Interviewer: The starting design is a 64-residue minibinder against mitochondrial succinate dehydrogenase assembly factor 1A from Dictyostelium discoideum.

Target: MNTTPIRHSGLQKAVLSLYRSFLRVSNKKEMDNPSSSISNYIKTQFRLKATTIQKRDINKIESLLVKGKRQLEQIQDPEFSGFAVFTPKSK

Starting binder: SRRAFWMRLLESNNRSMAIAGRIFGESEAESRRVDRDDLREVAPDLSDAEIEAIVDKVIREAYG

Predicted starting complex, target first:
């Protein structure tokens, strides 16, 4: 049964992998800035999306993965200080 | 005390990863393996015994 190259289980594993990557990066940033609340924000957003988005809604999940990968690249920047809106990079 | 704070933060985040695994249908065994590998990567100072204690607690809380 091969209908598409992307399956629900494979897509769900990609979501899990991305979430874990966010939390790994936030571990390091929160150790340096305990008041940053980066990991708490990530957990809240993930829990909200996990309870409101149907696992079979492939298009929505793919959209969130694209957005999430871009956000992950942003927080890996050493100058990133949190999800506080519109903080400009100075370096 | 900074190590203790780091250990609590690490444990809390790994617990959230395990809960997500359960919600998305990841088996307990696979989630345990992923958590162990993650701890070895991000906390290389931990002994194997310390890692297993964290994994056991995290998995029990997420899957129990």
């Amino acid at each position: 049964m091969n209908t598409t190259p992307i399956r629900h289980s494979g897509l769900q594993k990609a979501v899990l992998s991305l979430y874990r990557s966010f939390l790994r990066v936030s571990n390091k940033k929160e150790m340096d800035n305990p008041s940053s609340s980066i990991s708490n924000y990530i957990k809240t957003q993930f829990r909200l999306k996990a309870t409101t988005i149907q696992k079979r809604d492939i298009n929505k999940i793919e959209s969130l993965l694209v957005k999430g990968k871009r956000q992950l690249e942003q927080i890996q920047d050493p100058e990133f200080s949190g999800f506080a809106v519109f903080t400009p990079k100075s370096k | 005390s900074r190590r203790a704070f780091w250990m609590r933060l690490l444990e809390s985040n790994n617990r959230s990863m395990a809960i997500a695994g359960r919600i998305f249908g990841e088996s307990e065994a696979e989630s345990r393996r992923v958590d162990r590998d993650d701890l070895r990567e991000v906390a290389p100072d931990l002994s194997d015994a310390e890692i297993e204690a964290i994994v056991d607690k995290v998995i029990r809380e997420a899957y129990g």

How does it sit?

Designer: The structures and outcomes here are all computed predictions, plausible but untested by experiment. The binder's first helix lies along helices of the target. At one end, binder Phe5 and Trp6 meet target Pro34 and Met31. Midway, binder Ser12 and Asn13 hydrogen-bond to target Lys43. Further along, binder Ala20 rests on target Tyr19, and binder Phe24 nestles among target Gln12, Val15, Phe46 and Ala50. Binder Glu26, in a loop, and Asp38, in the second helix, form salt bridges with target Arg20 and Arg24 respectively.

Interviewer: Each round alters the incumbent, the best binder so far. What does L9T do in the first helix?

Designer: Predicted affinity is essentially unchanged, so leucine stays. It lies against target Glu30, which the shorter threonine only grazes. Binder Trp6 picks up that contact, perhaps compensating.

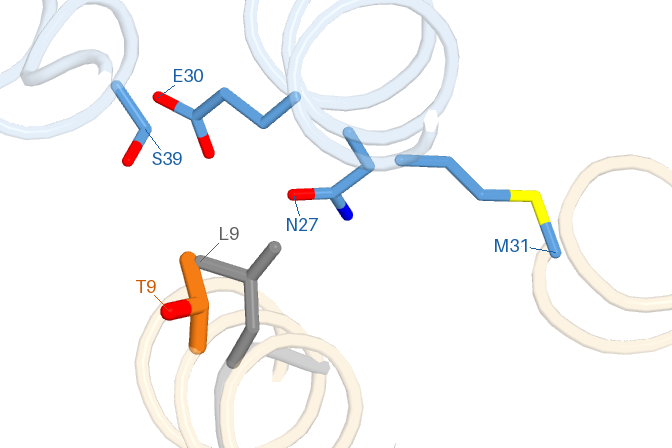
L9T near target Asn27, Glu30, Met31 and Ser39, with the old side chain gray, the new one orange and target residues blue. The close-ups each come from a single predicted structure, whose polar contacts are dashed; some don't hold up in repeat predictions, and the text doesn't count them.

Interviewer: And N13Y, a turn along?

Designer: It is predicted to boost binding and joins the incumbent. Asparagine's hydrogen bonds to target Asn27 and Lys43 give way to a ring lying against target Leu23, Arg24 and Asn27. The surface it buries may outweigh the lost bonds.

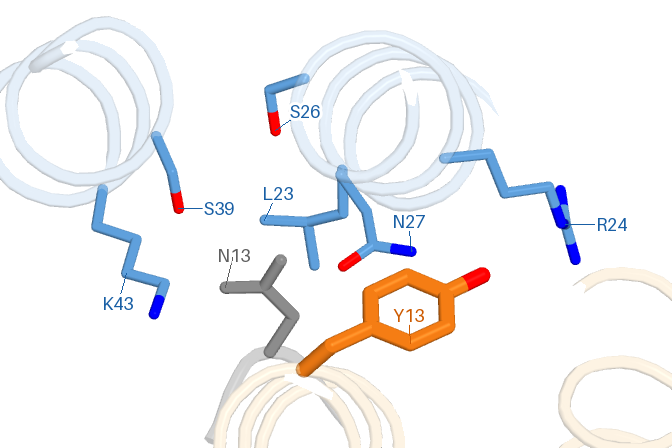
N13Y with target Leu23, Arg24, Asn27 and Lys43.

Interviewer: What about A20Y, in the same helix?

Designer: Predicted affinity decreases sharply. Alanine's methyl group fits against target Tyr19, while the tyrosine variant cannot be placed reliably. There is probably no room for a ring.

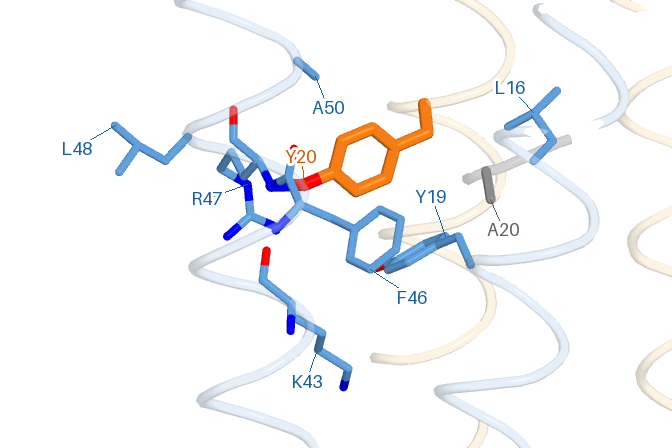
A20Y with target Leu16, Tyr19 and Phe46.

Interviewer: How do L9V, L10Y and M17W fare together?

Designer: The calculation disfavors them. In the incumbent's first helix, Leu9 touches target Glu30 and Met31, Leu10 skims target Asn27, and Met17 lies across target Arg20, Leu23 and Arg24. The variant's pose is uncertain. Rigid tryptophan may fit less well than flexible methionine, but no replacement is isolated.

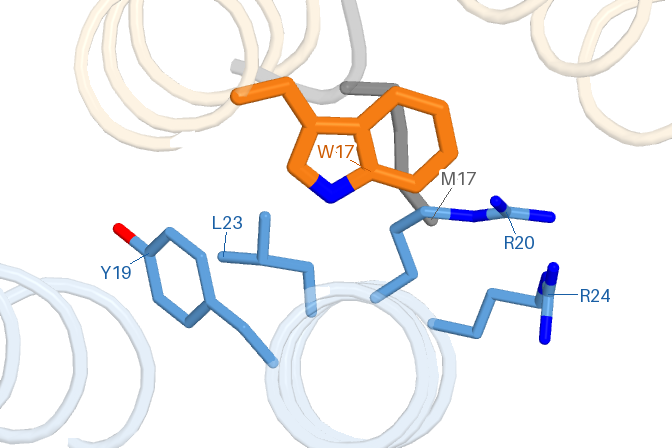
M17W with target Tyr19, Arg20, Leu23 and Arg24.

Interviewer: And W6Y, L10V and E26D?

Designer: Modelled binding holds level, and the incumbent stands. Binder Tyr6 only brushes target Met31, where tryptophan made fuller contact, and Val10 remains peripheral. In the loop, aspartate keeps glutamate's salt bridge to target Arg20 and adds one to target Lys13, so either acid seems to suit this basic patch.

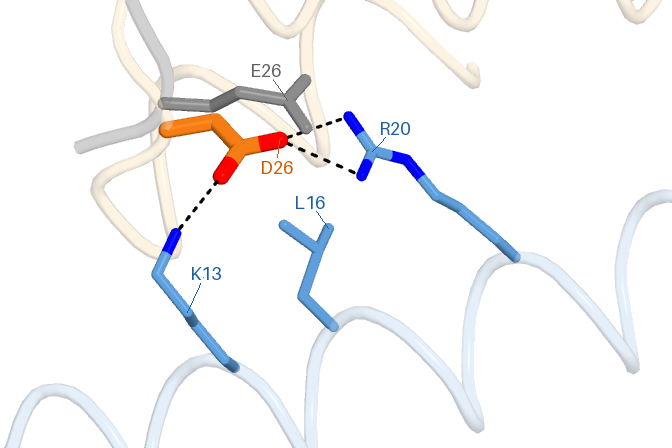
E26D with target Lys13, Leu16 and Arg20.

Interviewer: What comes of G21Y, G25Q and V34Q?

Designer: That design is predicted to bind far more weakly, with no dependable pose. Binder Gly21 sits just beside target Leu16 and Arg20, the loop's Gly25 has no lasting contact, and binder Val34 leans on target Arg20. Crowding at position 21 is one possible cause.

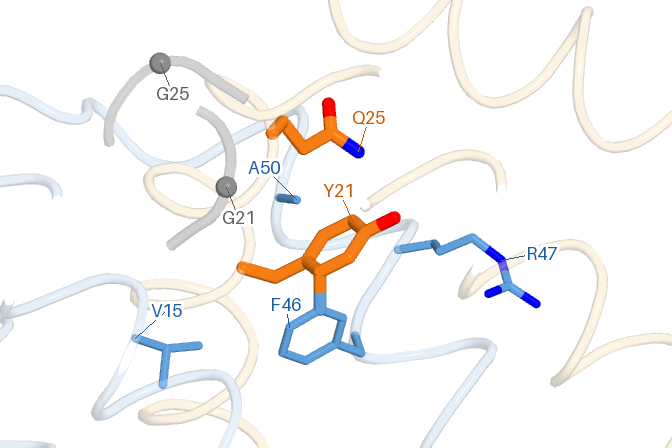
G21Y and G25Q with target Val15, Phe46, Arg47 and Ala50, the old binder laid onto the new pose.

Interviewer: And G21F alone?

Designer: It is expected to reduce affinity greatly, and placement is again uncertain. A ring here is enough by itself, which suggests that glycine's lack of a side chain lets the first helix approach target Leu16 and Arg20.

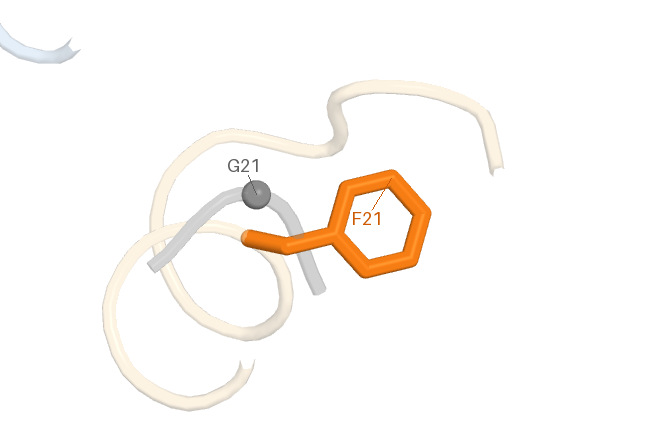
G21F, with the old binder laid onto the new pose.

Interviewer: What about F24W, E26W and V42E?

Designer: Predicted affinity hardly moves, so none is kept. Binder Trp24 retains phenylalanine's contacts and extends to target Ala50, Lys55 and Ile61. Binder Trp26 lies against target Lys13 and Leu16 but forfeits the salt bridge to target Arg20, while Glu42, in the binder's second helix, gains one to target Arg24. Gains and losses may cancel.

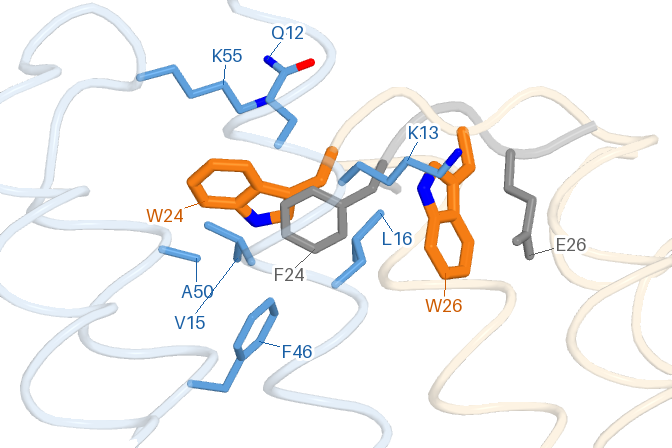
F24W and E26W with target Gln12, Lys13, Val15, Leu16 and Phe46.

Interviewer: How does F24Q do?

Designer: It is predicted to diminish binding, and no clear pose emerges. Phenylalanine covers target Val15, Leu16 and Phe46, a greasy patch that polar glutamine probably matches poorly.

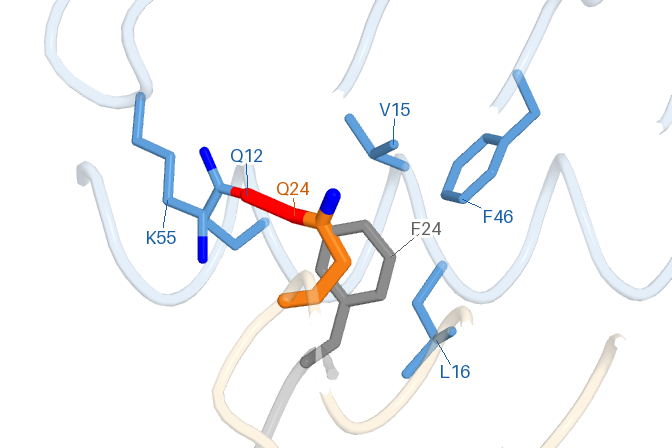
F24Q with target Gln12, Val15, Leu16 and Phe46.

Interviewer: And S12Y, midway along the first helix?

Designer: Predicted affinity decreases. Serine's hydroxyl hydrogen-bonds to target Lys43. Tyrosine holds its hydroxyl much further out and may overshoot, though there is no trustworthy pose to confirm that.

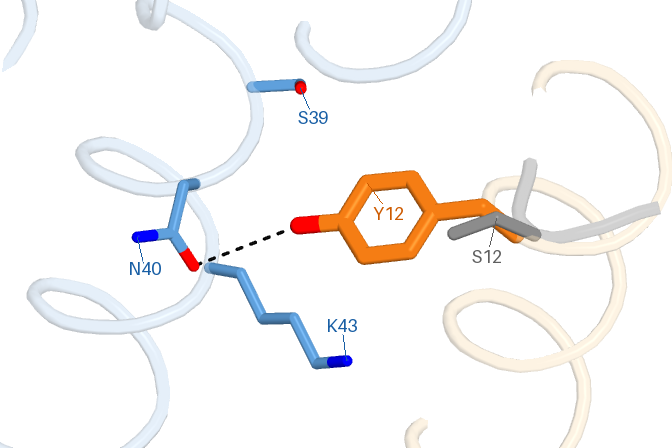
S12Y with target Ser39, Asn40 and Lys43.

Interviewer: What does A20L give?

Designer: The calculation strongly disfavors it. Alanine's seat on target Tyr19 gives way to an uncertain pose. Since leucine and tyrosine fare alike, size is the likely problem.

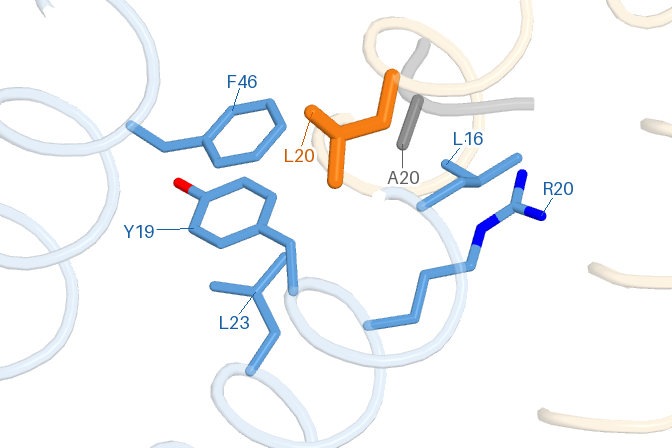
A20L with target Leu16, Tyr19, Leu23 and Phe46.

Interviewer: And Y13L, F24Y and D38W?

Designer: Together they are expected to reduce affinity. They remove the ring beside target Leu23, bring a hydroxyl to the hydrophobic patch and delete the acid paired with target Arg24. Any of these could matter, and the new contacts cannot be read reliably.

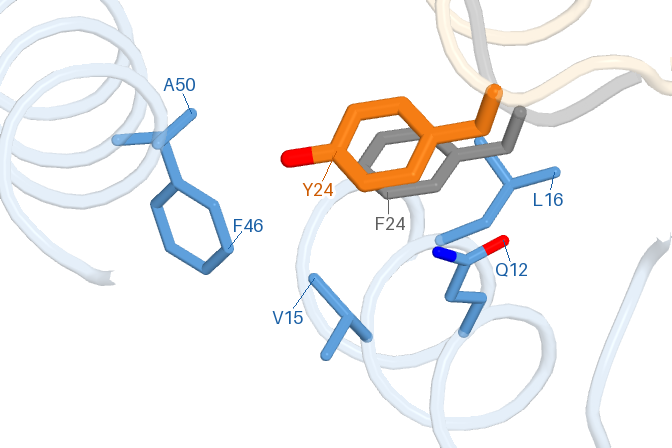
F24Y with target Gln12, Val15, Leu16, Phe46 and Ala50.

Interviewer: What about F24E?

Designer: Predicted affinity decreases steeply, with no settled pose. Burying a charge against target Val15, Leu16 and Phe46 should cost more than burying an amide, which fits the milder result for glutamine.

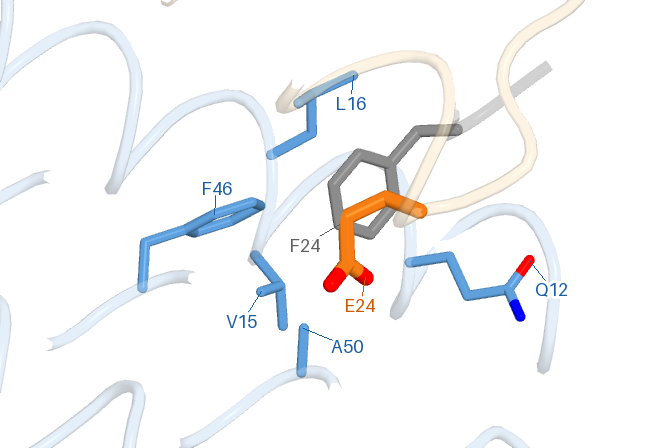
F24E with target Val15, Leu16, Phe46 and Ala50.

Interviewer: How does the round with Y13N, V34A and D38S go?

Designer: This design is predicted to bind more tightly and becomes the incumbent. The restored Asn13 hydrogen-bonds to target Asn27, Ser39 and Lys43 while still touching target Leu23. In the binder's second helix, Ala34 keeps the contact with target Arg20, Ser38 rests on target Arg24, and Glu41 takes over the salt bridge to it. Asparagine trailed tyrosine earlier, so the smaller side chains may let the binder settle differently, but credit belongs to the set.

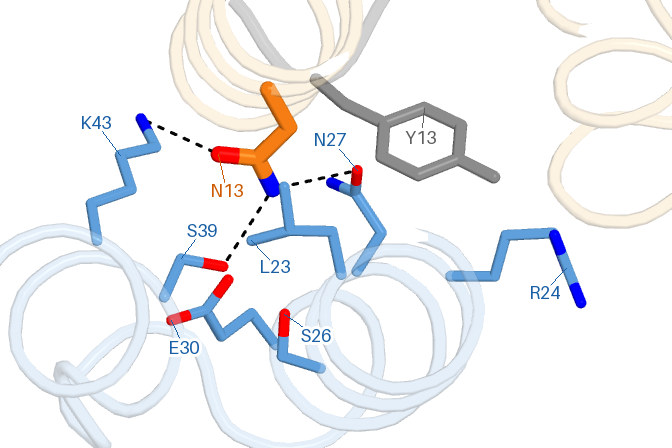
Y13N with target Leu23, Asn27, Ser39 and Lys43.

Interviewer: And W6R, early in the first helix?

Designer: The calculation favors it, and it is carried forward. Arginine lies against target Met31 as tryptophan did, without the hydrogen bond to the backbone of target Asn27. Binder Leu10 also reaches that methionine, but the contacts do not clearly explain the gain.

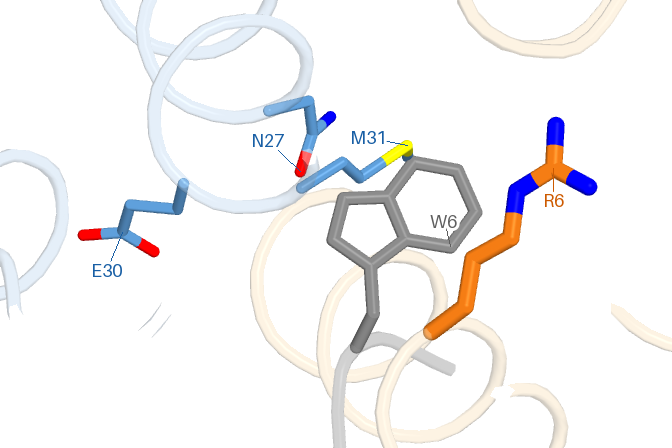
W6R with target Asn27, Glu30 and Met31.

Interviewer: What does A49E do in the third helix?

Designer: Expected affinity stays about the same, so it is not adopted. Neither alanine nor glutamate makes lasting contact with the target.

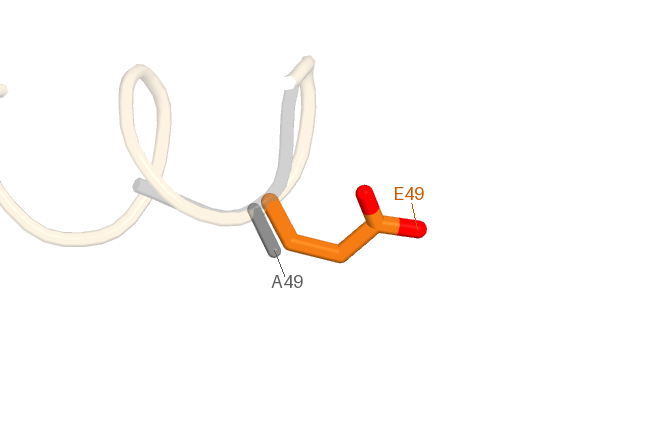
Close-up of A49E.

Interviewer: And A4E, I23L and A49E together?

Designer: Predicted affinity increases, and all three enter the incumbent. Binder positions 4 and 49 stay clear of the target, while position 23 goes from grazing target Lys55 to grazing target Ala50. Binder Arg2, Phe5 and Leu9 close around target Met31 as Leu10 lets go, so the effect may be indirect. A49E alone was neutral, which points to the other replacements or the combination.

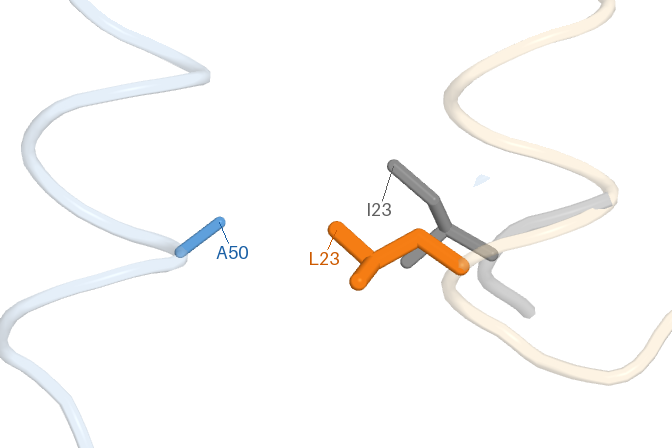
I23L with target Ala50.

Interviewer: What about N13A, M17G and F24Q?

Designer: They are predicted to diminish binding severely, leaving no credible pose. The binder loses Asn13's hydrogen-bonding group, the Met17 side chain that covers target Arg20 and Leu23, and the Phe24 ring. Glycine may also loosen the helix. Only F24Q has been disfavored on its own.

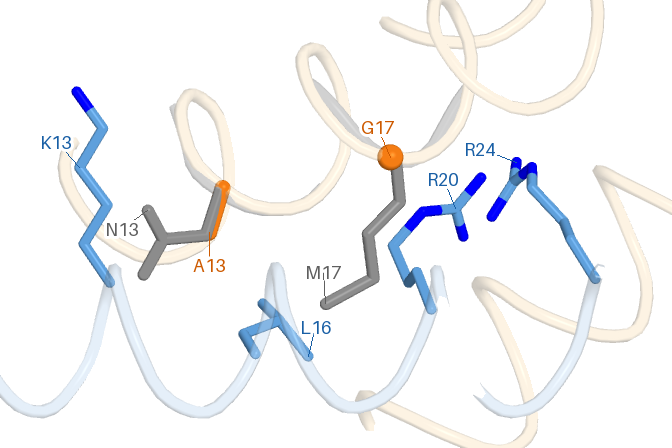
N13A and M17G with target Lys13, Leu16, Arg20 and Arg24, the old binder laid onto the new pose.

Interviewer: Which design is best overall?

Designer: The one carrying A4E, W6R, I23L, V34A, D38S and A49E, with Asn13 as at the start. It has a confidently modelled interface and is predicted to bind far more tightly than the starting design.

Final binder: SRREFRMRLLESNNRSMAIAGRLFGESEAESRRADRDSLREVAPDLSDEEIEAIVDKVIREAYG

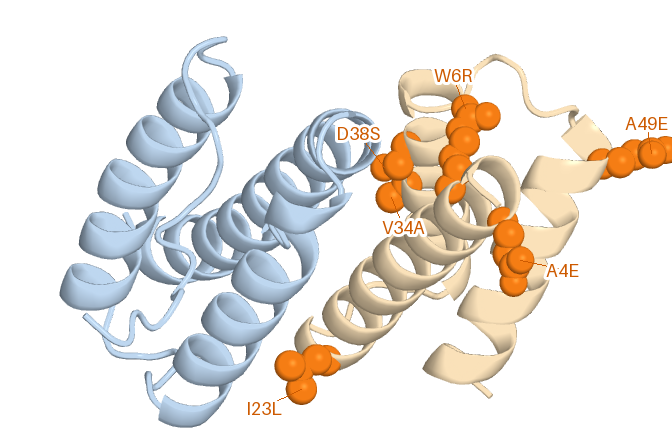
The final complex, with the target pale blue, the binder pale orange and side chains that differ from the start as orange spheres.

Interviewer: So what does this target want from a binder?

Designer: The predictions favor a closely seated first helix. It carries an aromatic side chain at position 24 for target Val15, Leu16 and Phe46, and methionine at 17 for target Arg20 and Leu23. Binder Ser12 and Asn13 supply hydrogen bonds around target Lys43, though tyrosine at 13 is favored in the starting context. Binder positions 2, 5, 6 and 9 surround target Met31.

Beyond that helix, the best design pairs acids at 26 and 41 with target Arg20 and Arg24, and has small residues at 34 and 38, favored as part of a set. The predictions argue against bulky side chains at binder positions 12, 20 and 21, and against glutamine or, above all, glutamate at 24.